The target is a carboxypeptidase regulatory-like domain-containing protein from Deinococcus.

Target sequence: MNRPLLALLLAATTSGAAALSVSGTVTGSPPPQARVAGFVLDPAGQPGAEVVSVPVQDGRFSLDLPDVAPPGRYLSSLRPDAIAWPGVLEPITVSGEASIADLRLYVYADRNGNGRYDSGEGLQEAVPVVGRATLVLSWASTDARVNAARGFSATLGRGWNGLLVEVGRTVKVAPAGRTVNVTLTVGR

Starting minibinder sequence: MRELIYKTRRILRKLLAEIIELHEEGKKKEKKKKLKKFKKIYDKYFKNSSQSKEFEDVINAYGLN

All structures and binding outcomes here are computed predictions, and none has been measured.

## Round 1: E56D

The change shortens an acidic side chain on binder helix 3 that has no lasting contact with the target. Predicted binding is about the same. D56 also stays off the target, which probably explains the indifference. The starting design remains the baseline.

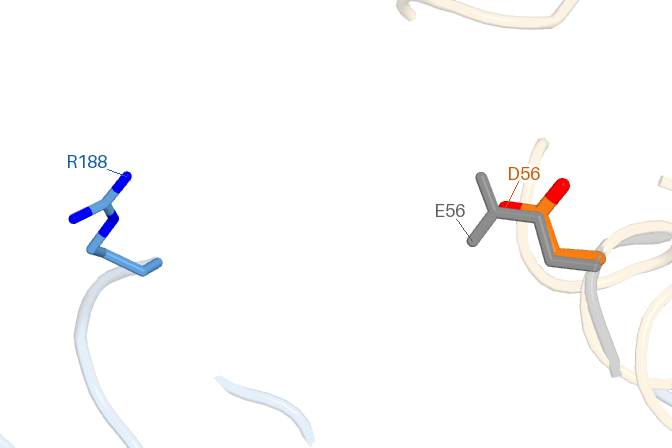
E56D with target R188, showing the old side chain in gray, the new one in orange and the target in blue. Each close-up shows one of several predicted models, with close polar atoms joined by dashes; some don't hold up in repeat predictions, and the text doesn't count them.

## Round 2: R13K

R13, on binder helix 1, hydrogen bonds to the target backbone at P80 and I83 and rests against V88 and I92. The lysine version ranks about level and is not kept. K13 preserves those bonds and the I92 contact, which may be enough to mask the loss of V88 and of the salt bridge from binder R10 to target D81.

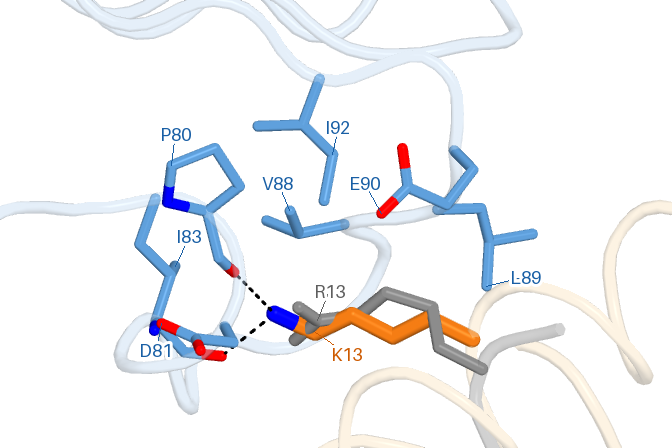
R13K among target P80, I83, V88 and I92.

## Round 3: E54Q

E54, on binder helix 3, lies against target loop residues A84 and W85. Swapping its carboxylate for an amide is predicted to strengthen binding greatly, and E54Q enters the baseline.

Q54 touches only A84 in this model, while binder R9 gains target I83, so the contacts alone do not explain so large an effect. Plausibly, a neutral amide costs less to bury than a charge, and it can donate hydrogen bonds to backbone carbonyls that would repel glutamate.

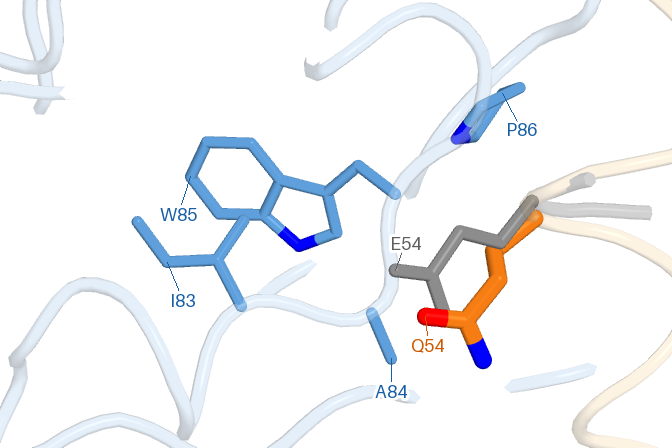
E54Q beside target I83, A84, W85 and P86.

## Round 4: D57I

Binder D57, on helix 3, touches target V167. With a branched hydrophobic side chain here, the design ranks far lower, and aspartate stays. I57 meets target P86 and T134 instead, and binder S50 alters its contacts around target G45. The bulkier residue may disturb how the helix and its preceding loop sit.

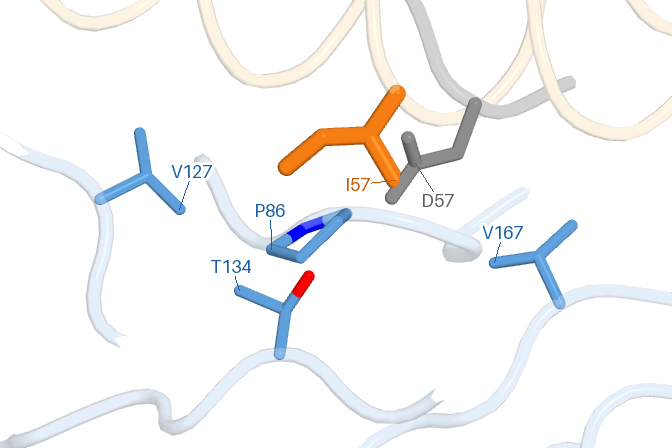
D57I with target P86, V127, T134 and V167.

## Round 5: R2F

Near the start of binder helix 1, R2 leans on target P43. Phenylalanine is predicted to weaken binding, so the baseline holds. F2 keeps P43 and adds target A44, while binder R13 loses target E90. The extra nonpolar contact apparently does not replace what arginine offers, perhaps its charge or flexibility.

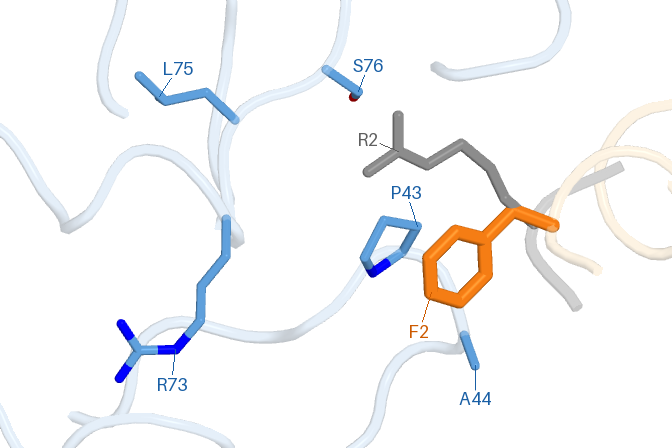
R2F near target P43, A44, R73, L75 and S76.

## Round 6: R2D

The same binder arginine, beside target P43, now becomes a short acid. Predicted binding is much weaker, and the change is dropped. D2 still touches P43, and binder R13 again loses target E90, so the contacts leave the steeper fall unexplained. The order of arginine, then phenylalanine, then aspartate suggests a preference for positive charge.

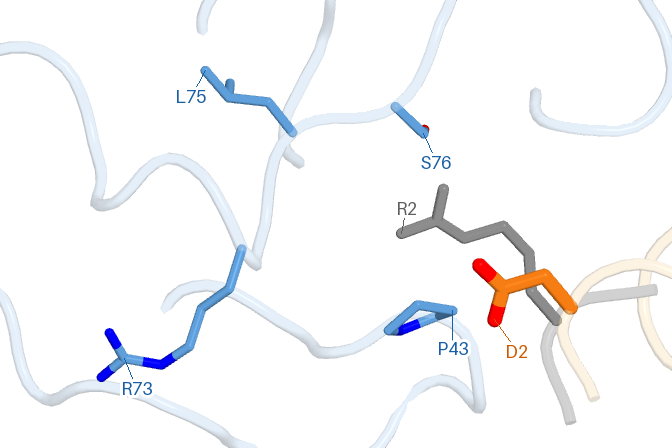
R2D near target P43, R73, L75 and S76.

## Round 7: V58I

V58, on binder helix 3, sits against target L89. Enlarging it by one carbon is predicted to impair binding, and valine is retained. I58 reaches target G87 and V167 as well as L89, but the backbone of binder A61 loses its hydrogen bond to target R169. The added bulk may nudge the end of the helix out of place.

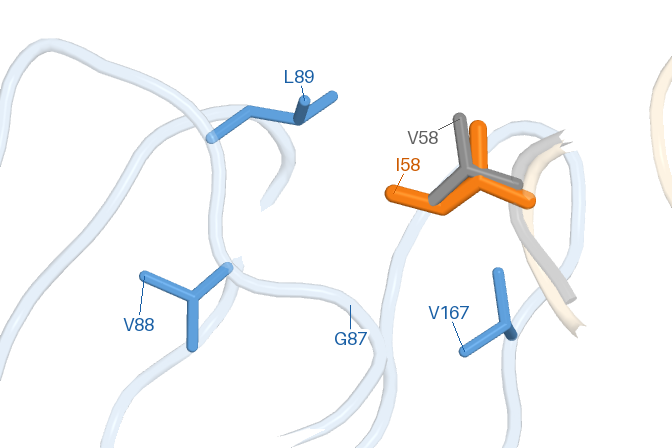
V58I facing target G87, V88, L89 and V167.

## Round 8: R13Q

In the current baseline, binder R13 hydrogen bonds to the target backbone at P80, I83 and V88, and touches V88, E90 and I92. The glutamine design is predicted to bind more tightly, making R13Q/E54Q the baseline.

Q13 keeps the P80 and I83 bonds and the I92 contact, and its main chain bonds to that of target E90. Binder R10 moves its salt bridge from target D81 to E90. Arginine, lysine and glutamine all reach P80 and I83, so the position seems to need a hydrogen bond donor more than a charge. The shorter, neutral donor may fit the loop more comfortably.

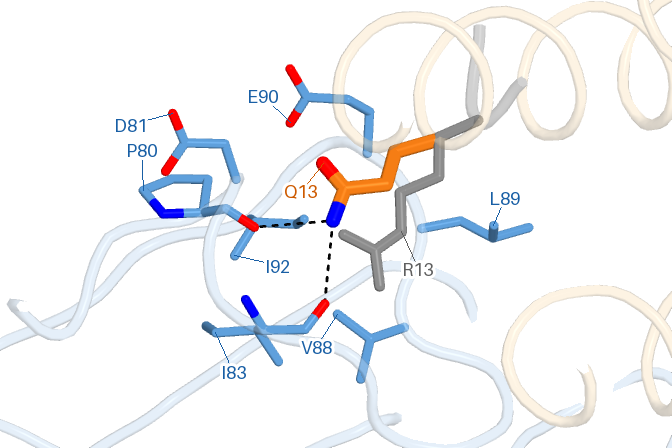
R13Q among target P80, D81, I83, V88, E90 and I92.

## Round 9: R9W

R9, on binder helix 1, hydrogen bonds to the backbone of target D81 and lies against A84. Tryptophan ranks far lower and is set aside. W9 retains A84 but not the bond, and binder R2, I5 and Y6 lose interactions with target P43, A44 and S76, respectively. The rigid ring probably cannot reproduce arginine's reach and unsettles the start of the helix.

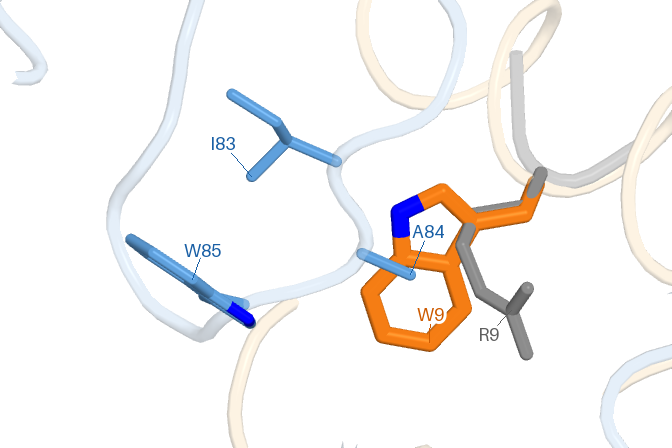
R9W with target I83, A84 and W85, the old binder overlaid on the new pose.

## Round 10: E24D

Binder E24, far along helix 1, has no persistent target contact in this baseline. Shortening it leaves predicted binding essentially unchanged, and E24 stays. D24 forms a salt bridge with target R169, while binder Y6 loses some contact with target S76. An ion pair at the rim may gain little because water competes for both charges.

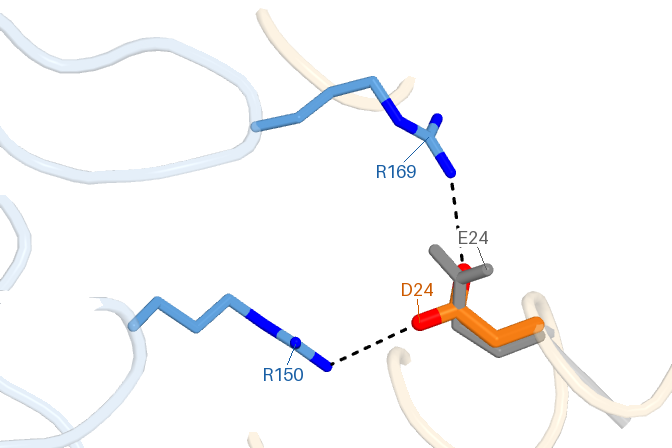
E24D with target R150 and R169.

## Round 11: D57I

This change returns, now on the baseline carrying Q13, where binder D57 still touches target V167. The design is again predicted to bind far more weakly and is discarded. I57 keeps V167 this time and adds target P86 and T134, but binder Q13 loses its bond to target P80. The same result on both backgrounds suggests that isoleucine fits poorly here despite its nonpolar neighbours.

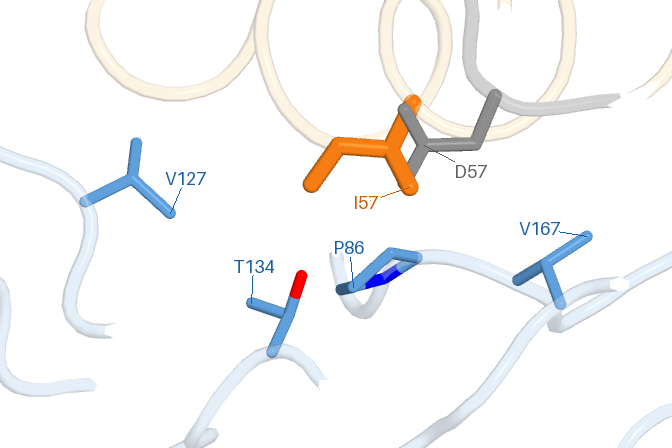
D57I beside target P86, V127, T134 and V167.

## Round 12: Q51F

Q51, in the binder loop before helix 3, contacts target G45 and A84. With phenylalanine the ranking is about the same, so the baseline stands. F51 spreads across target L41, P43, A44, G45 and A84, while binder K14 and A17 lose target E90. Gains at the loop may be offset by losses along helix 1.

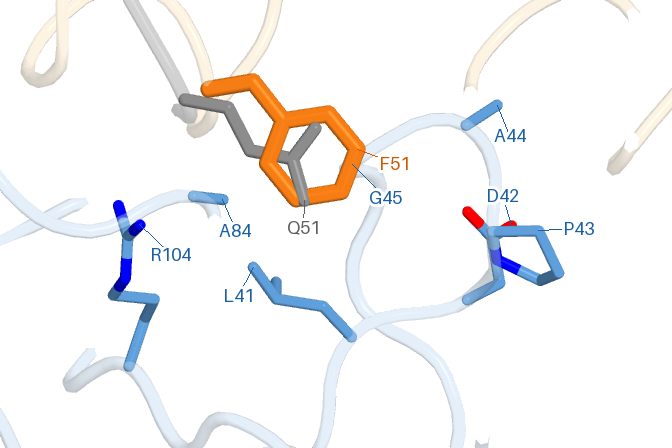
Q51F with target L41, P43, A44, G45 and A84.

## Round 13: K53I

K53, on binder helix 3, stretches over target P86, V127 and T134. Isoleucine is predicted to impair binding severely, and lysine remains. The complex cannot be modelled reliably, so no new contacts can be assigned. One possibility is that this surface needs a long, flexible chain that can lie across it while leaving its charged tip in water.

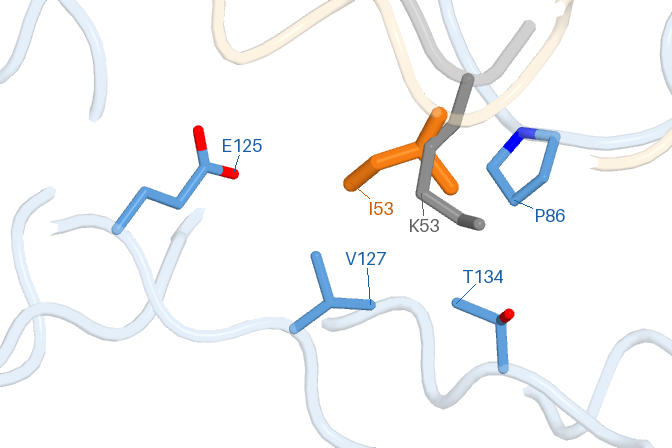
K53I with target P86, E125, V127 and T134.

## Round 14: Q51L

Binder Q51, next to target G45 and A84, now becomes leucine. Predicted binding holds about steady, and the change is not carried forward. L51 touches target A44 and G45, and binder S50 trades a hydrogen bond to target G45 for one to E125. Together with phenylalanine, this suggests a tolerant position where hydrophobicity brings no net benefit.

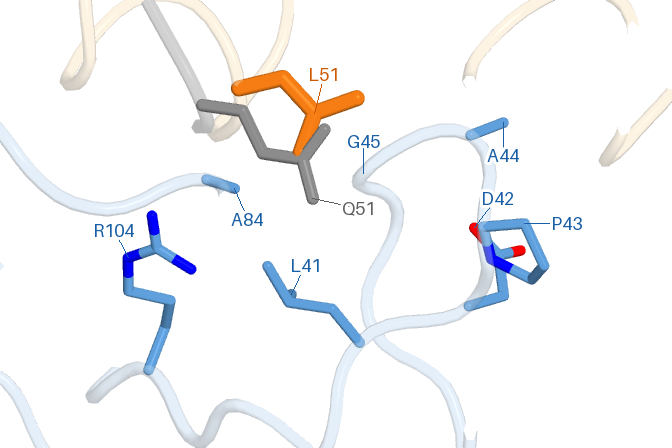
Q51L near target P43, A44, G45, A84 and R104.

## Round 15: R9Y

Tyrosine replaces binder R9, which bonds to the backbone of target D81 and touches A84. Predicted binding is far weaker, and arginine stays. Y9 keeps only A84, the binder shifts on the target, and binder R2, I5 and Y6 lose the same interactions as with tryptophan. Both aromatic results point to the arginine's hydrogen bond as a likely anchor for helix 1, though ring bulk may also contribute.

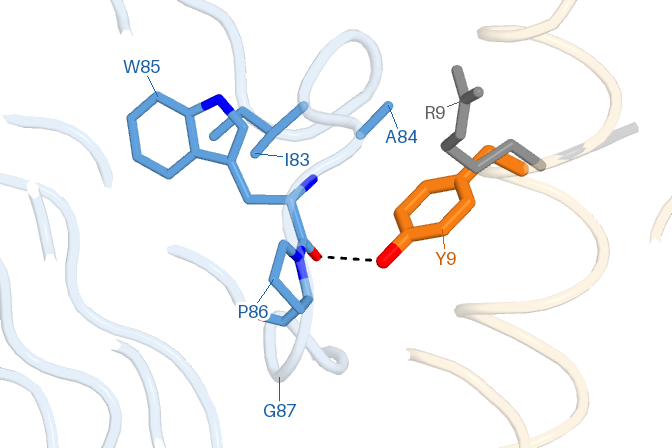
R9Y with target I83 through G87, the old binder overlaid on the new pose.

## Final design

The best design is R13Q/E54Q. It ranks far higher than the start, and its interface is predicted with confidence.

Final sequence: MRELIYKTRRILQKLLAEIIELHEEGKKKEKKKKLKKFKKIYDKYFKNSSQSKQFEDVINAYGLN

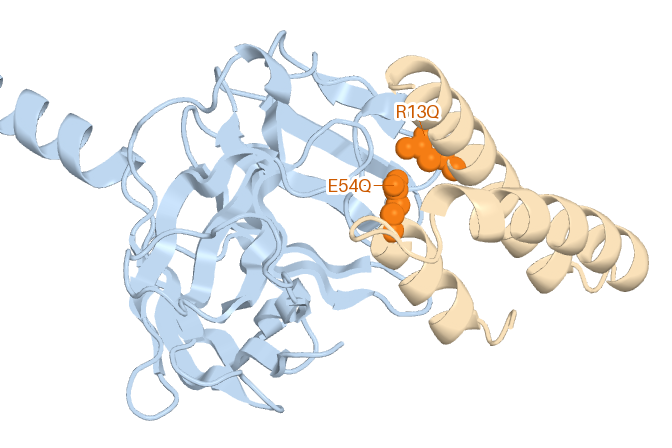
The whole final complex, with the target pale blue, the binder pale orange and the side chains changed by R13Q/E54Q as orange spheres.

## What the target wants

The predictions favor a binder that offers hydrogen bond donors to the target backbone from P80 to E90. In the final model, binder R9 bonds to target D81, binder Q13 to target P80 and I83, and binder Q54 to target I83 and V88. Glutamine is strongly preferred to glutamate at binder position 54 and preferred to arginine at 13, while position 9 favors arginine over aromatic rings.

Around these donors, the models favor keeping binder R2 by target P43, the long binder K53 over target P86, V127 and T134, the small binder D57 by target V167, and the compact binder V58 on target L89. Binder positions 24, 51 and 56 tolerate the changes tried.

The predictions argue against an acid at binder position 2 or 54, an aromatic at 2 or 9, and isoleucine at 53, 57 or 58. Adding hydrophobic bulk never improves predicted binding in these rounds, even when the new side chain touches more of the target.